Designing a minibinder for a Rhodococcus tail assembly chaperone

The surface this binder covers is mostly helical, with nonpolar side chains lying among charged ones and a stretch of strand and loop alongside. It belongs to a tail assembly chaperone from Rhodococcus sp. D2-41, possibly one domain of the full protein. All structures and outcomes here are computed by a model, and real binding may differ.

The target sequence is MAVQKKARTAKPVIARELALEDFEEQALDALGSVPGITLILKTGEKVTIPHPMLVDDERQEVIERVQSGKDLDIKKVEVTDEDGNVTVEEVLGDTIDGEPAGAFSKRLALAILGEADYATFAAGGGKSGHVVLAWRTLTEGMDPKASN

The 69-residue binder starts as MKALKYLLKRGDPDSALHVYFYLVPKAEKGELTPEEEKYFKRAKEILEEASKNPEKYSPFQGFKEVLFR

Modelled complex:
Amino acid sequence: MAVQKKARTAKPVIARELALEDFEEQALDALGSVPGITLILKTGEKVTIPHPMLVDDERQEVIERVQSGKDLDIKKVEVTDEDGNVTVEEVLGDTIDGEPAGAFSKRLALAILGEADYATFAAGGGKSGHVVLAWRTLTEGMDPKASN
Amino acid sequence: MKALKYLLKRGDPDSALHVYFYLVPKAEKGELTPEEEKYFKRAKEILEEASKNPEKYSPFQGFKEVLFR
Repeated sequence: MAVQKKARTAKPVIARELALEDFEEQALDALGSVPGITLILKTGEKVTIPHPMLVDDERQEVIERVQSGKDLDIKKVEVTDEDGNVTVEEVLGDTIDGEPAGAFSKRLALAILGEADYATFAAGGGKSGHVVLAWRTLTEGMDPKASN
Repeated sequence: MKALKYLLKRGDPDSALHVYFYLVPKAEKGELTPEEEKYFKRAKEILEEASKNPEKYSPFQGFKEVLFR
């Protein structure tokens, strides 16, 4: 016997007590999103880009560090204005501890997937841009097409 | 934020992508300052132009529909 009740509208309702998995499901359903995107590589292997709200706190910190550029070395550059005055400004460099940092898209993809999954992804012909695209697509559901 | 300004002055699409992803969480919350809105808009312009050159910037073709709408 199948018992099916039609929930009222899709308005989010936070009950006083919910299992964690049920809360996550309700939140994703309210946002019209999915828990992740699974990419199928040329090798047949699969990697999953998780929805940002399901990323654990430790992984989120790594992602935020890349997005803010906090791991990049600071570079001092001299800027000459129209009057010939030289000032020194601090900018984000392109090294980490003196070594080439690599592309932002690669560093972000690595932070999102982690080292093991990134290695599988890259060996299977994946491009870091596809990871960041998938990540962005997932977060777009959190802001349902607001006019920006 | 001077760091974002100088990423944009490089003019390359990867630096613009960095600025974009740095600012997109604040943009979605409606929390960009006027200066940050200028940087965010400029980053999107650079990425849109890069998307027109698939031979050099092929990964960015997929971003056009996500980043610039």

Each round makes one or more replacements in the parent sequence, meaning the best design so far, and compares the two.

Would the F21S variant outcompete the parent sequence for the target? No, it is predicted to lose. Phe21, on the binder's second helix, rests against the target's Phe104, Leu108, Val132 and Arg136. With serine, the model cannot place the binder reliably. A small polar group probably suits this oily patch poorly, and Phe21 stays.

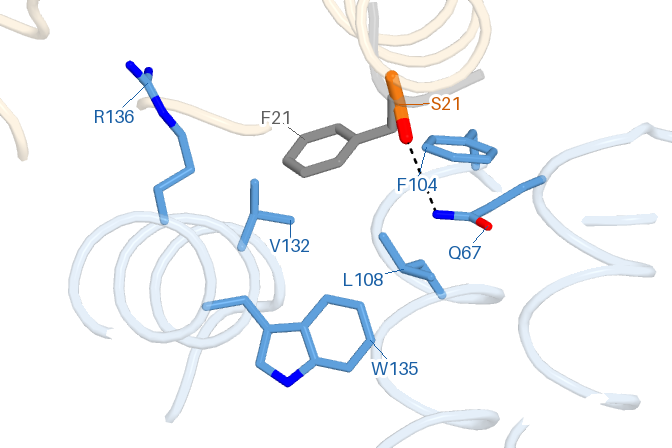
F21S near target Phe104, Leu108, Val132 and Arg136, with the old side chain gray, the new one orange and target residues blue. The close-ups each come from a single predicted structure, whose polar contacts are dashed; only those that persist from model to model count as bonds in the text.

Does the Y22M variant bind more tightly than the parent sequence? Yes, more tightly, by prediction. Both side chains at this second-helix position lie against the target's Ser68, so the contacts alone do not explain the gain. Flexible methionine may fit more easily than a rigid ring. Y22M joins the parent sequence.

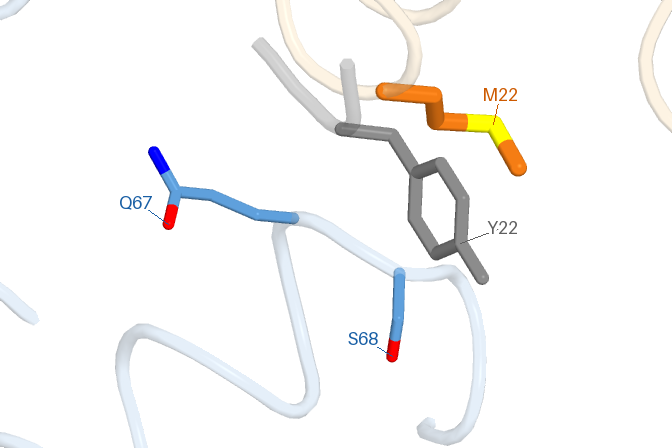
Y22M beside target Gln67 and Ser68.

What is the predicted consequence of H18N for target engagement? Probably weaker engagement. His18, also on the second helix, hydrogen-bonds to the backbone of the target's Val66 and Gln67 and leans on its Phe104. Asparagine keeps only the Phe104 contact, perhaps because it is too short to reach that backbone. Histidine stays.

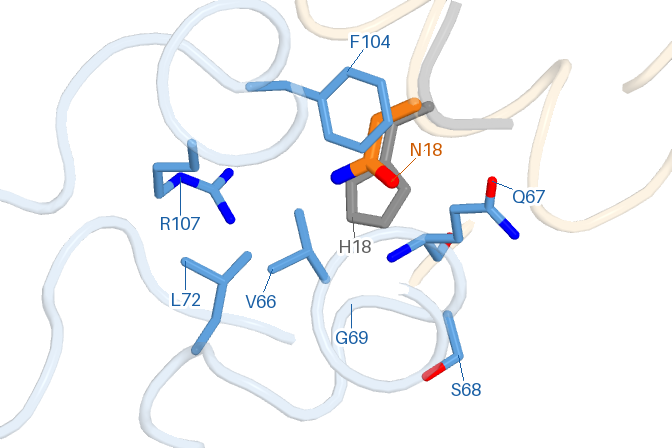
H18N among target Val66, Gln67 and Phe104.

Is the combination of A3V, R10Q, G62F and F63R likely to harm binding? Yes, the model expects great harm. On the binder's first helix, Ala3 meets target Leu92 and Arg10 grazes target Asp94. Its loop residue Gly62 brushes target Leu133, which Phe63 of the fourth helix covers. The variant has no dependable modelled position. Putting a charge beside a leucine could be costly, but no replacement can be blamed individually, and all are dropped.

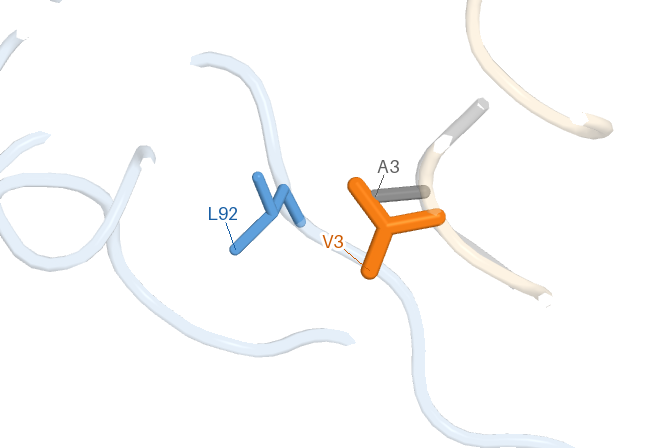
A3V beside target Leu92.

Are Y6E, P59S, G62N and F63L together harmful or helpful to the complex? Harmful, the prediction says. Glutamate on the binder's first helix still meets target Val91, as Tyr6 does. However, Phe63's contact with target Leu133 disappears, as do the faint loop contacts of Pro59 with target Gly129 and His130 and of Gly62 with Leu133. Either the lost rings or the altered loop might be responsible. The set is discarded.

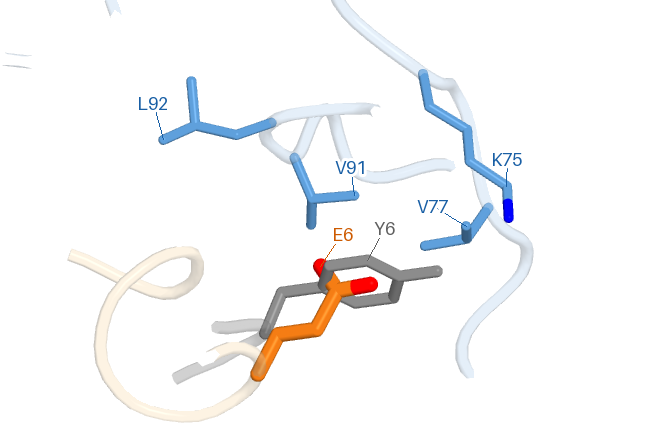
Y6E near target Lys75, Val77 and Val91.

Would L17M, Y20A, E28D and P59T hurt how the binder sticks? Yes, they are predicted to hurt. Met17 keeps Leu17's contacts with target Phe104 and Val132 and adds Ser105, while Thr59 settles against target Lys127 and Gly129. Ala20 gives up tyrosine's hold on target Arg136, hydrogen bond included. Asp28 retains the salt bridge to that arginine but lies near the target's like-charged Glu140. The costs apparently outweigh the new contacts, though their shares are unknown, and nothing is kept.

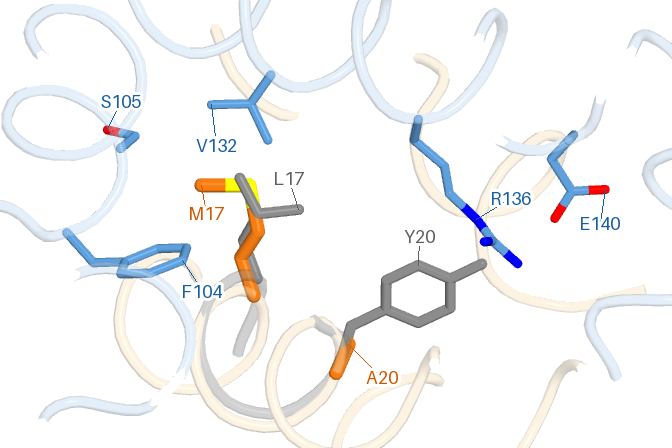
L17M and Y20A with target Phe104, Ser105, Val132, Arg136 and Glu140.

Would the H18M variant outcompete the parent sequence? No, plausibly it would lose. Methionine touches the target's Phe104 and Leu72, but its side chain cannot replace histidine's hydrogen bonds to the target backbone. Asparagine loses them too, which suggests that well-placed polar atoms matter more here than extra nonpolar contact. His18 remains.

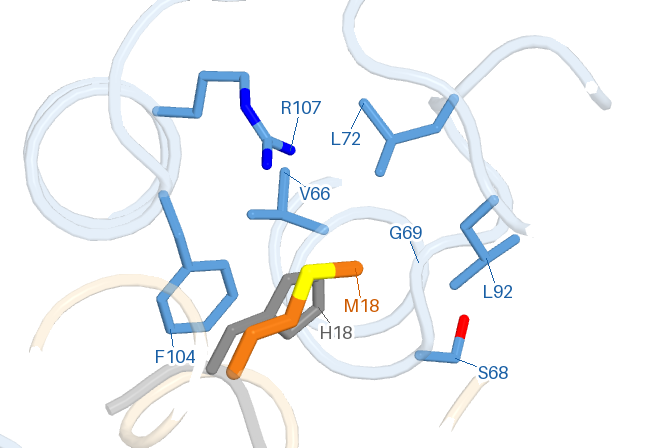
H18M among target Val66, Leu72 and Phe104.

Does the Y6K variant bind more tightly? No, it is expected to bind less tightly. Lysine and tyrosine both reach target Val91, so the contacts leave the loss unexplained. A broad ring may cover this strand better than a thin, charged chain, which would also fit the earlier set containing glutamate. Tyr6 stays.

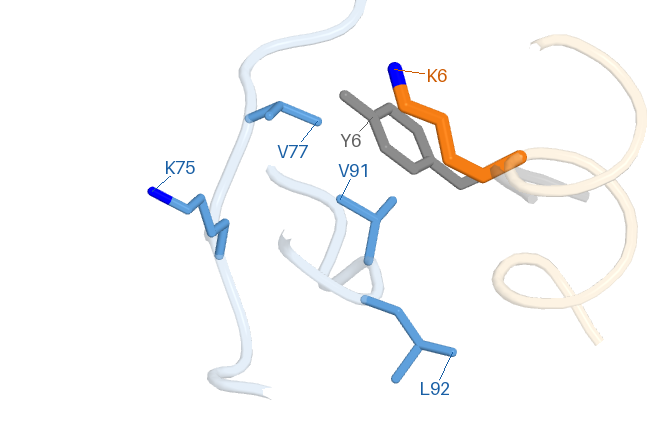
Y6K near target Lys75, Val77 and Val91.

What does the model predict for engagement with A3S? Probably stronger engagement. Ala3 simply rests on the target's Leu92. Serine preserves that contact, reaches target Val91 and hydrogen-bonds to the backbone of Leu92. Strands can expose unpaired backbone groups, and a small hydroxyl seems well suited to satisfying one. A3S is carried forward.

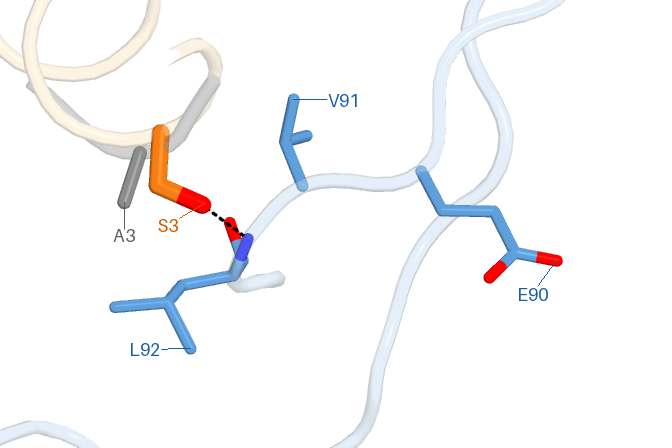
A3S beside target Glu90, Val91 and Leu92.

Are R10K, E28D, S58P and P59D likely to harm binding? No, together they are likely beneficial. Lys10 forms a salt bridge with target Asp94, which arginine only grazes. Asp28 keeps the bridge to target Arg136, though near the target's negative Asp143. In the binder's loop, position 58 still skims target Lys127, and Asp59 lightly meets Lys127 and Gly129. The new bridge is an appealing explanation, but it is never tested alone. All four enter the parent sequence.

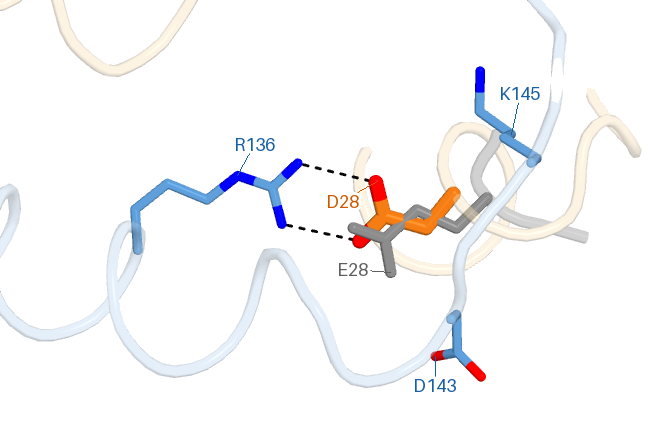
E28D with target Arg136, Asp143 and Lys145.

Is V66I harmful or helpful to the complex? Neither; it is modelled as roughly neutral. The binder's Val66, on its fourth helix, sits against target Leu133, whereas isoleucine only skims Leu133, Thr137 and Glu140. Binder His18 also loses its bond to the target's own Val66, so that particular bond seems dispensable. The parent sequence is unchanged.

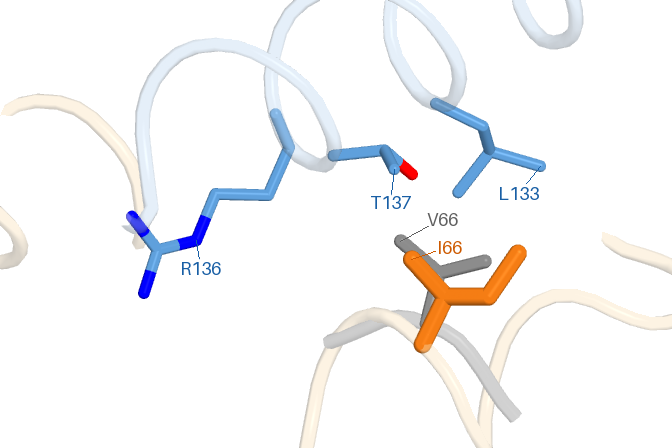
V66I near target Leu133, Arg136 and Thr137.

Would Q61E hurt how the binder sticks? No, the prediction shows no real effect. Glutamine and glutamate at this loop position both make only glancing contact with target Leu133, and the added charge finds no partner. Gln61 stays.

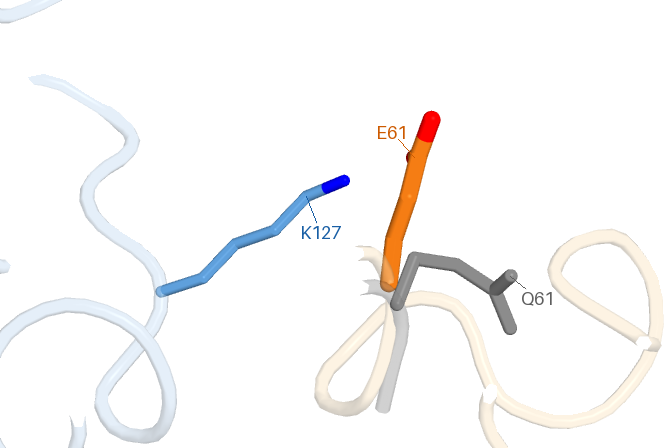
Q61E with target Lys127.

Would the E65I variant outcompete the parent sequence? Plausibly not; they look evenly matched. Neither residue at this fourth-helix position has a lasting contact with the target. Elsewhere, binder Leu17 gains target Ser105 and binder Leu67 lets go of target Leu133, with no evident net effect. Glu65 stays.

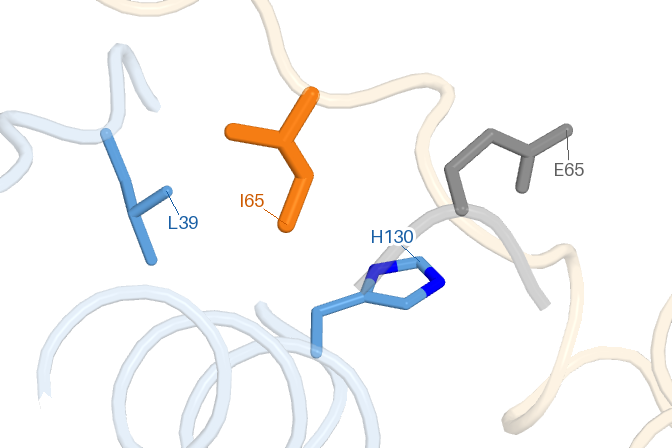
E65I near target Leu39 and His130, with the old binder laid onto the new pose.

Does a variant with Y20E, F63M, L67M and R69N bind more tightly? No, less tightly, according to the model. Glu20 loses tyrosine's hydrogen bond to target Arg136 and forms no salt bridge in return. Met63 keeps target Leu133 but not Gly129, Met67 gives up both Leu133 and Arg136, and Asn69 loses a faint touch on target Glu140. Binder Val24 gains contact with Arg136, yet thinner coverage of this target helix probably costs more. No single cause is isolated, and the set is dropped.

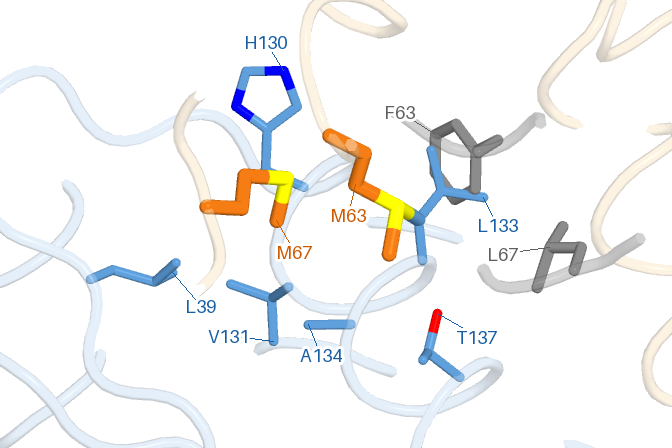
F63M and L67M near target His130, Leu133 and Thr137, with the old binder laid onto the new pose.

What is the predicted consequence of P25G? Probably no change in engagement. Neither proline nor glycine at this second-helix position holds on to the target. The neighbouring binder Val24 comes against target Arg136, again without an overall gain. Pro25 stays.

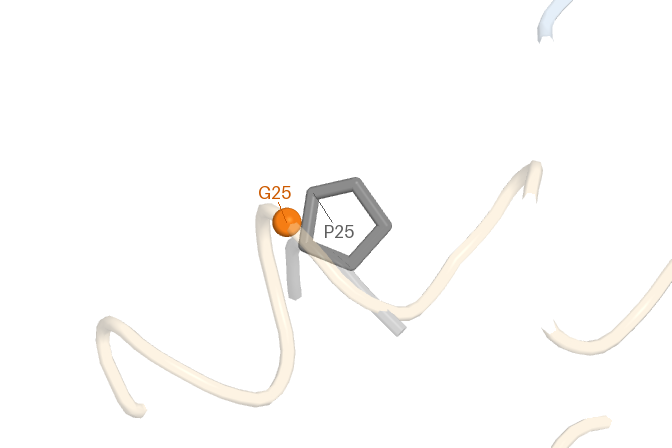
P25G, with no target residue close enough to be drawn.

Is D59N likely to harm binding? No, it is likely neutral. Where Asp59 makes only light contacts, asparagine hydrogen-bonds to target Ser105 and the backbone of target Gly129. Meanwhile binder Leu67 loses target Leu133. That may offset the gain, or bonds from this loop may be worth little in competition with water. Asp59 stays.

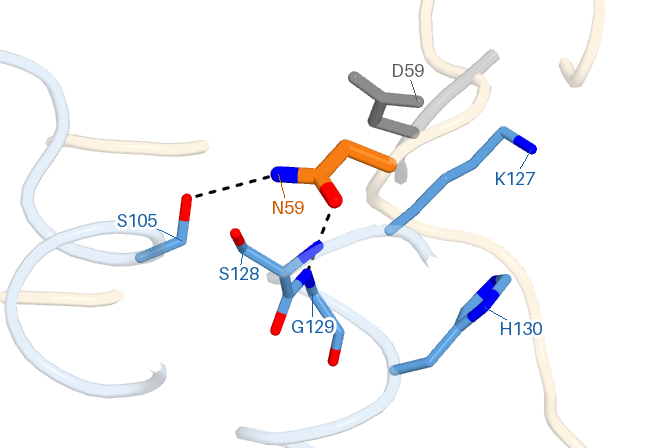
D59N among target Ser105, Lys127 and Gly129.

Is F21V harmful or helpful to the complex? Neither; it is predicted to be roughly neutral. Valine keeps the target's Gln67 and Phe104 but no longer reaches Leu108, Val132 or Arg136. Binder His18 loses its bond to target Val66, and binder Met22 leaves target Ser68. The contacts do not explain such tolerance. Given the serine result, nonpolar character may matter more than size, although the parent sequence has changed since that round. Phe21 is retained.

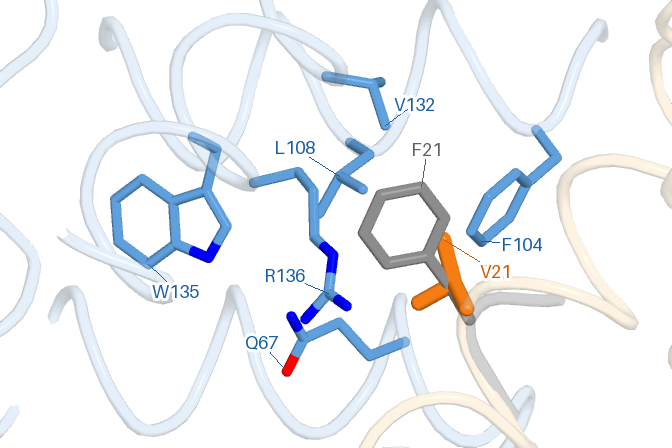
F21V among target Gln67, Phe104, Leu108, Val132 and Arg136.

Would D59E hurt how the binder sticks? No, there is likely no real effect. The longer glutamate lies more fully against target Lys127, but forms no salt bridge and drops the slight contact with target Gly129. This loop position again appears permissive, and Asp59 remains.

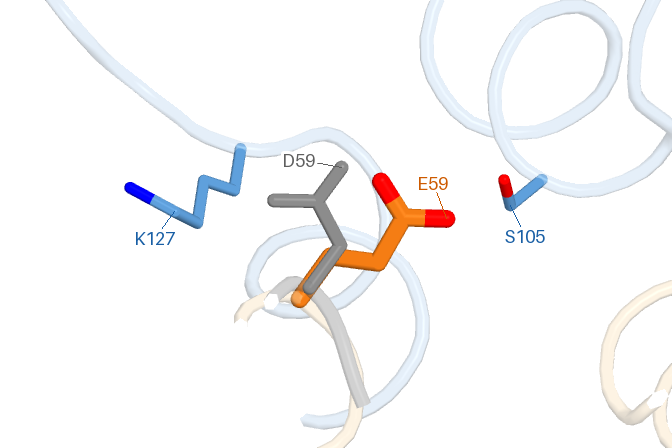
D59E with target Ser105 and Lys127.

Would the Y20F variant outcompete the parent sequence? Plausibly not; the two are predicted to be evenly matched. Removing the hydroxyl trades a hydrogen bond with target Arg136 for ring contact with the same residue. Aromatic rings often lie favorably against arginine, so the ring may be enough, which also fits the losing sets containing alanine or glutamate here. Tyr20 stays.

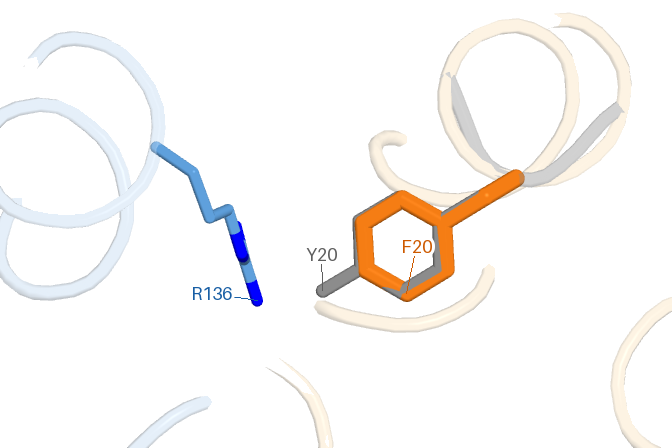
Y20F beside target Arg136.

The best design overall carries A3S, R10K, Y22M, E28D, S58P and P59D. It is predicted to be far better than the start, and its interface is modelled with confidence.

Its sequence is MKSLKYLLKKGDPDSALHVYFMLVPKADKGELTPEEEKYFKRAKEILEEASKNPEKYPDFQGFKEVLFR

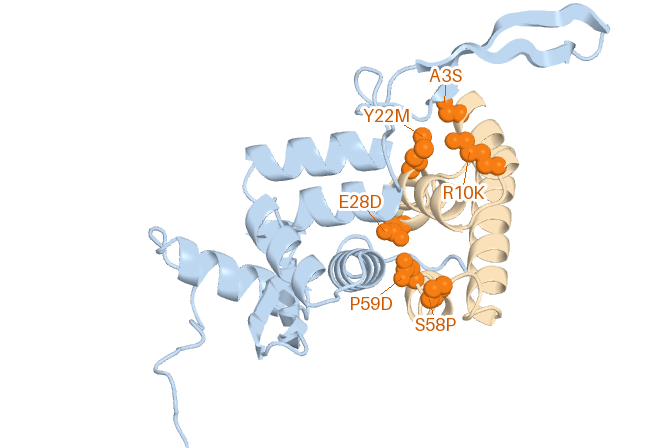
The final complex, with the target pale blue, the binder pale orange and side chains that differ from the start shown as orange spheres.

What does this target want from a binder? The predictions favor a second helix that covers target Phe104 and Val132 with nonpolar side chains at 17 and 21, offers histidine at 18 to the target backbone around Gln67, and has methionine at 22, which meets target Ser68 and Leu92 in the final model. Binder Asp14, never varied, hydrogen-bonds to target Phe104's backbone and to Ser105. Target Arg136 is met by an aromatic ring at 20 and an acid at 28.

On the binder's first helix, the predictions favor serine at 3 and tyrosine at 6 against the target's strands, with Lys10 opposite target Asp94 as part of a successful set. On the fourth helix, Phe63, Val66 and Leu67 give target Leu133 nonpolar cover, though the evidence for keeping 63 and 67 comes only from grouped replacements. Binder positions 25, 59, 61 and 65 tolerate the single changes tried. The predictions argue against serine at 21, lysine at 6, side chains at 18 that abandon the backbone bonds, and sets that strip the rings from 20 or 63.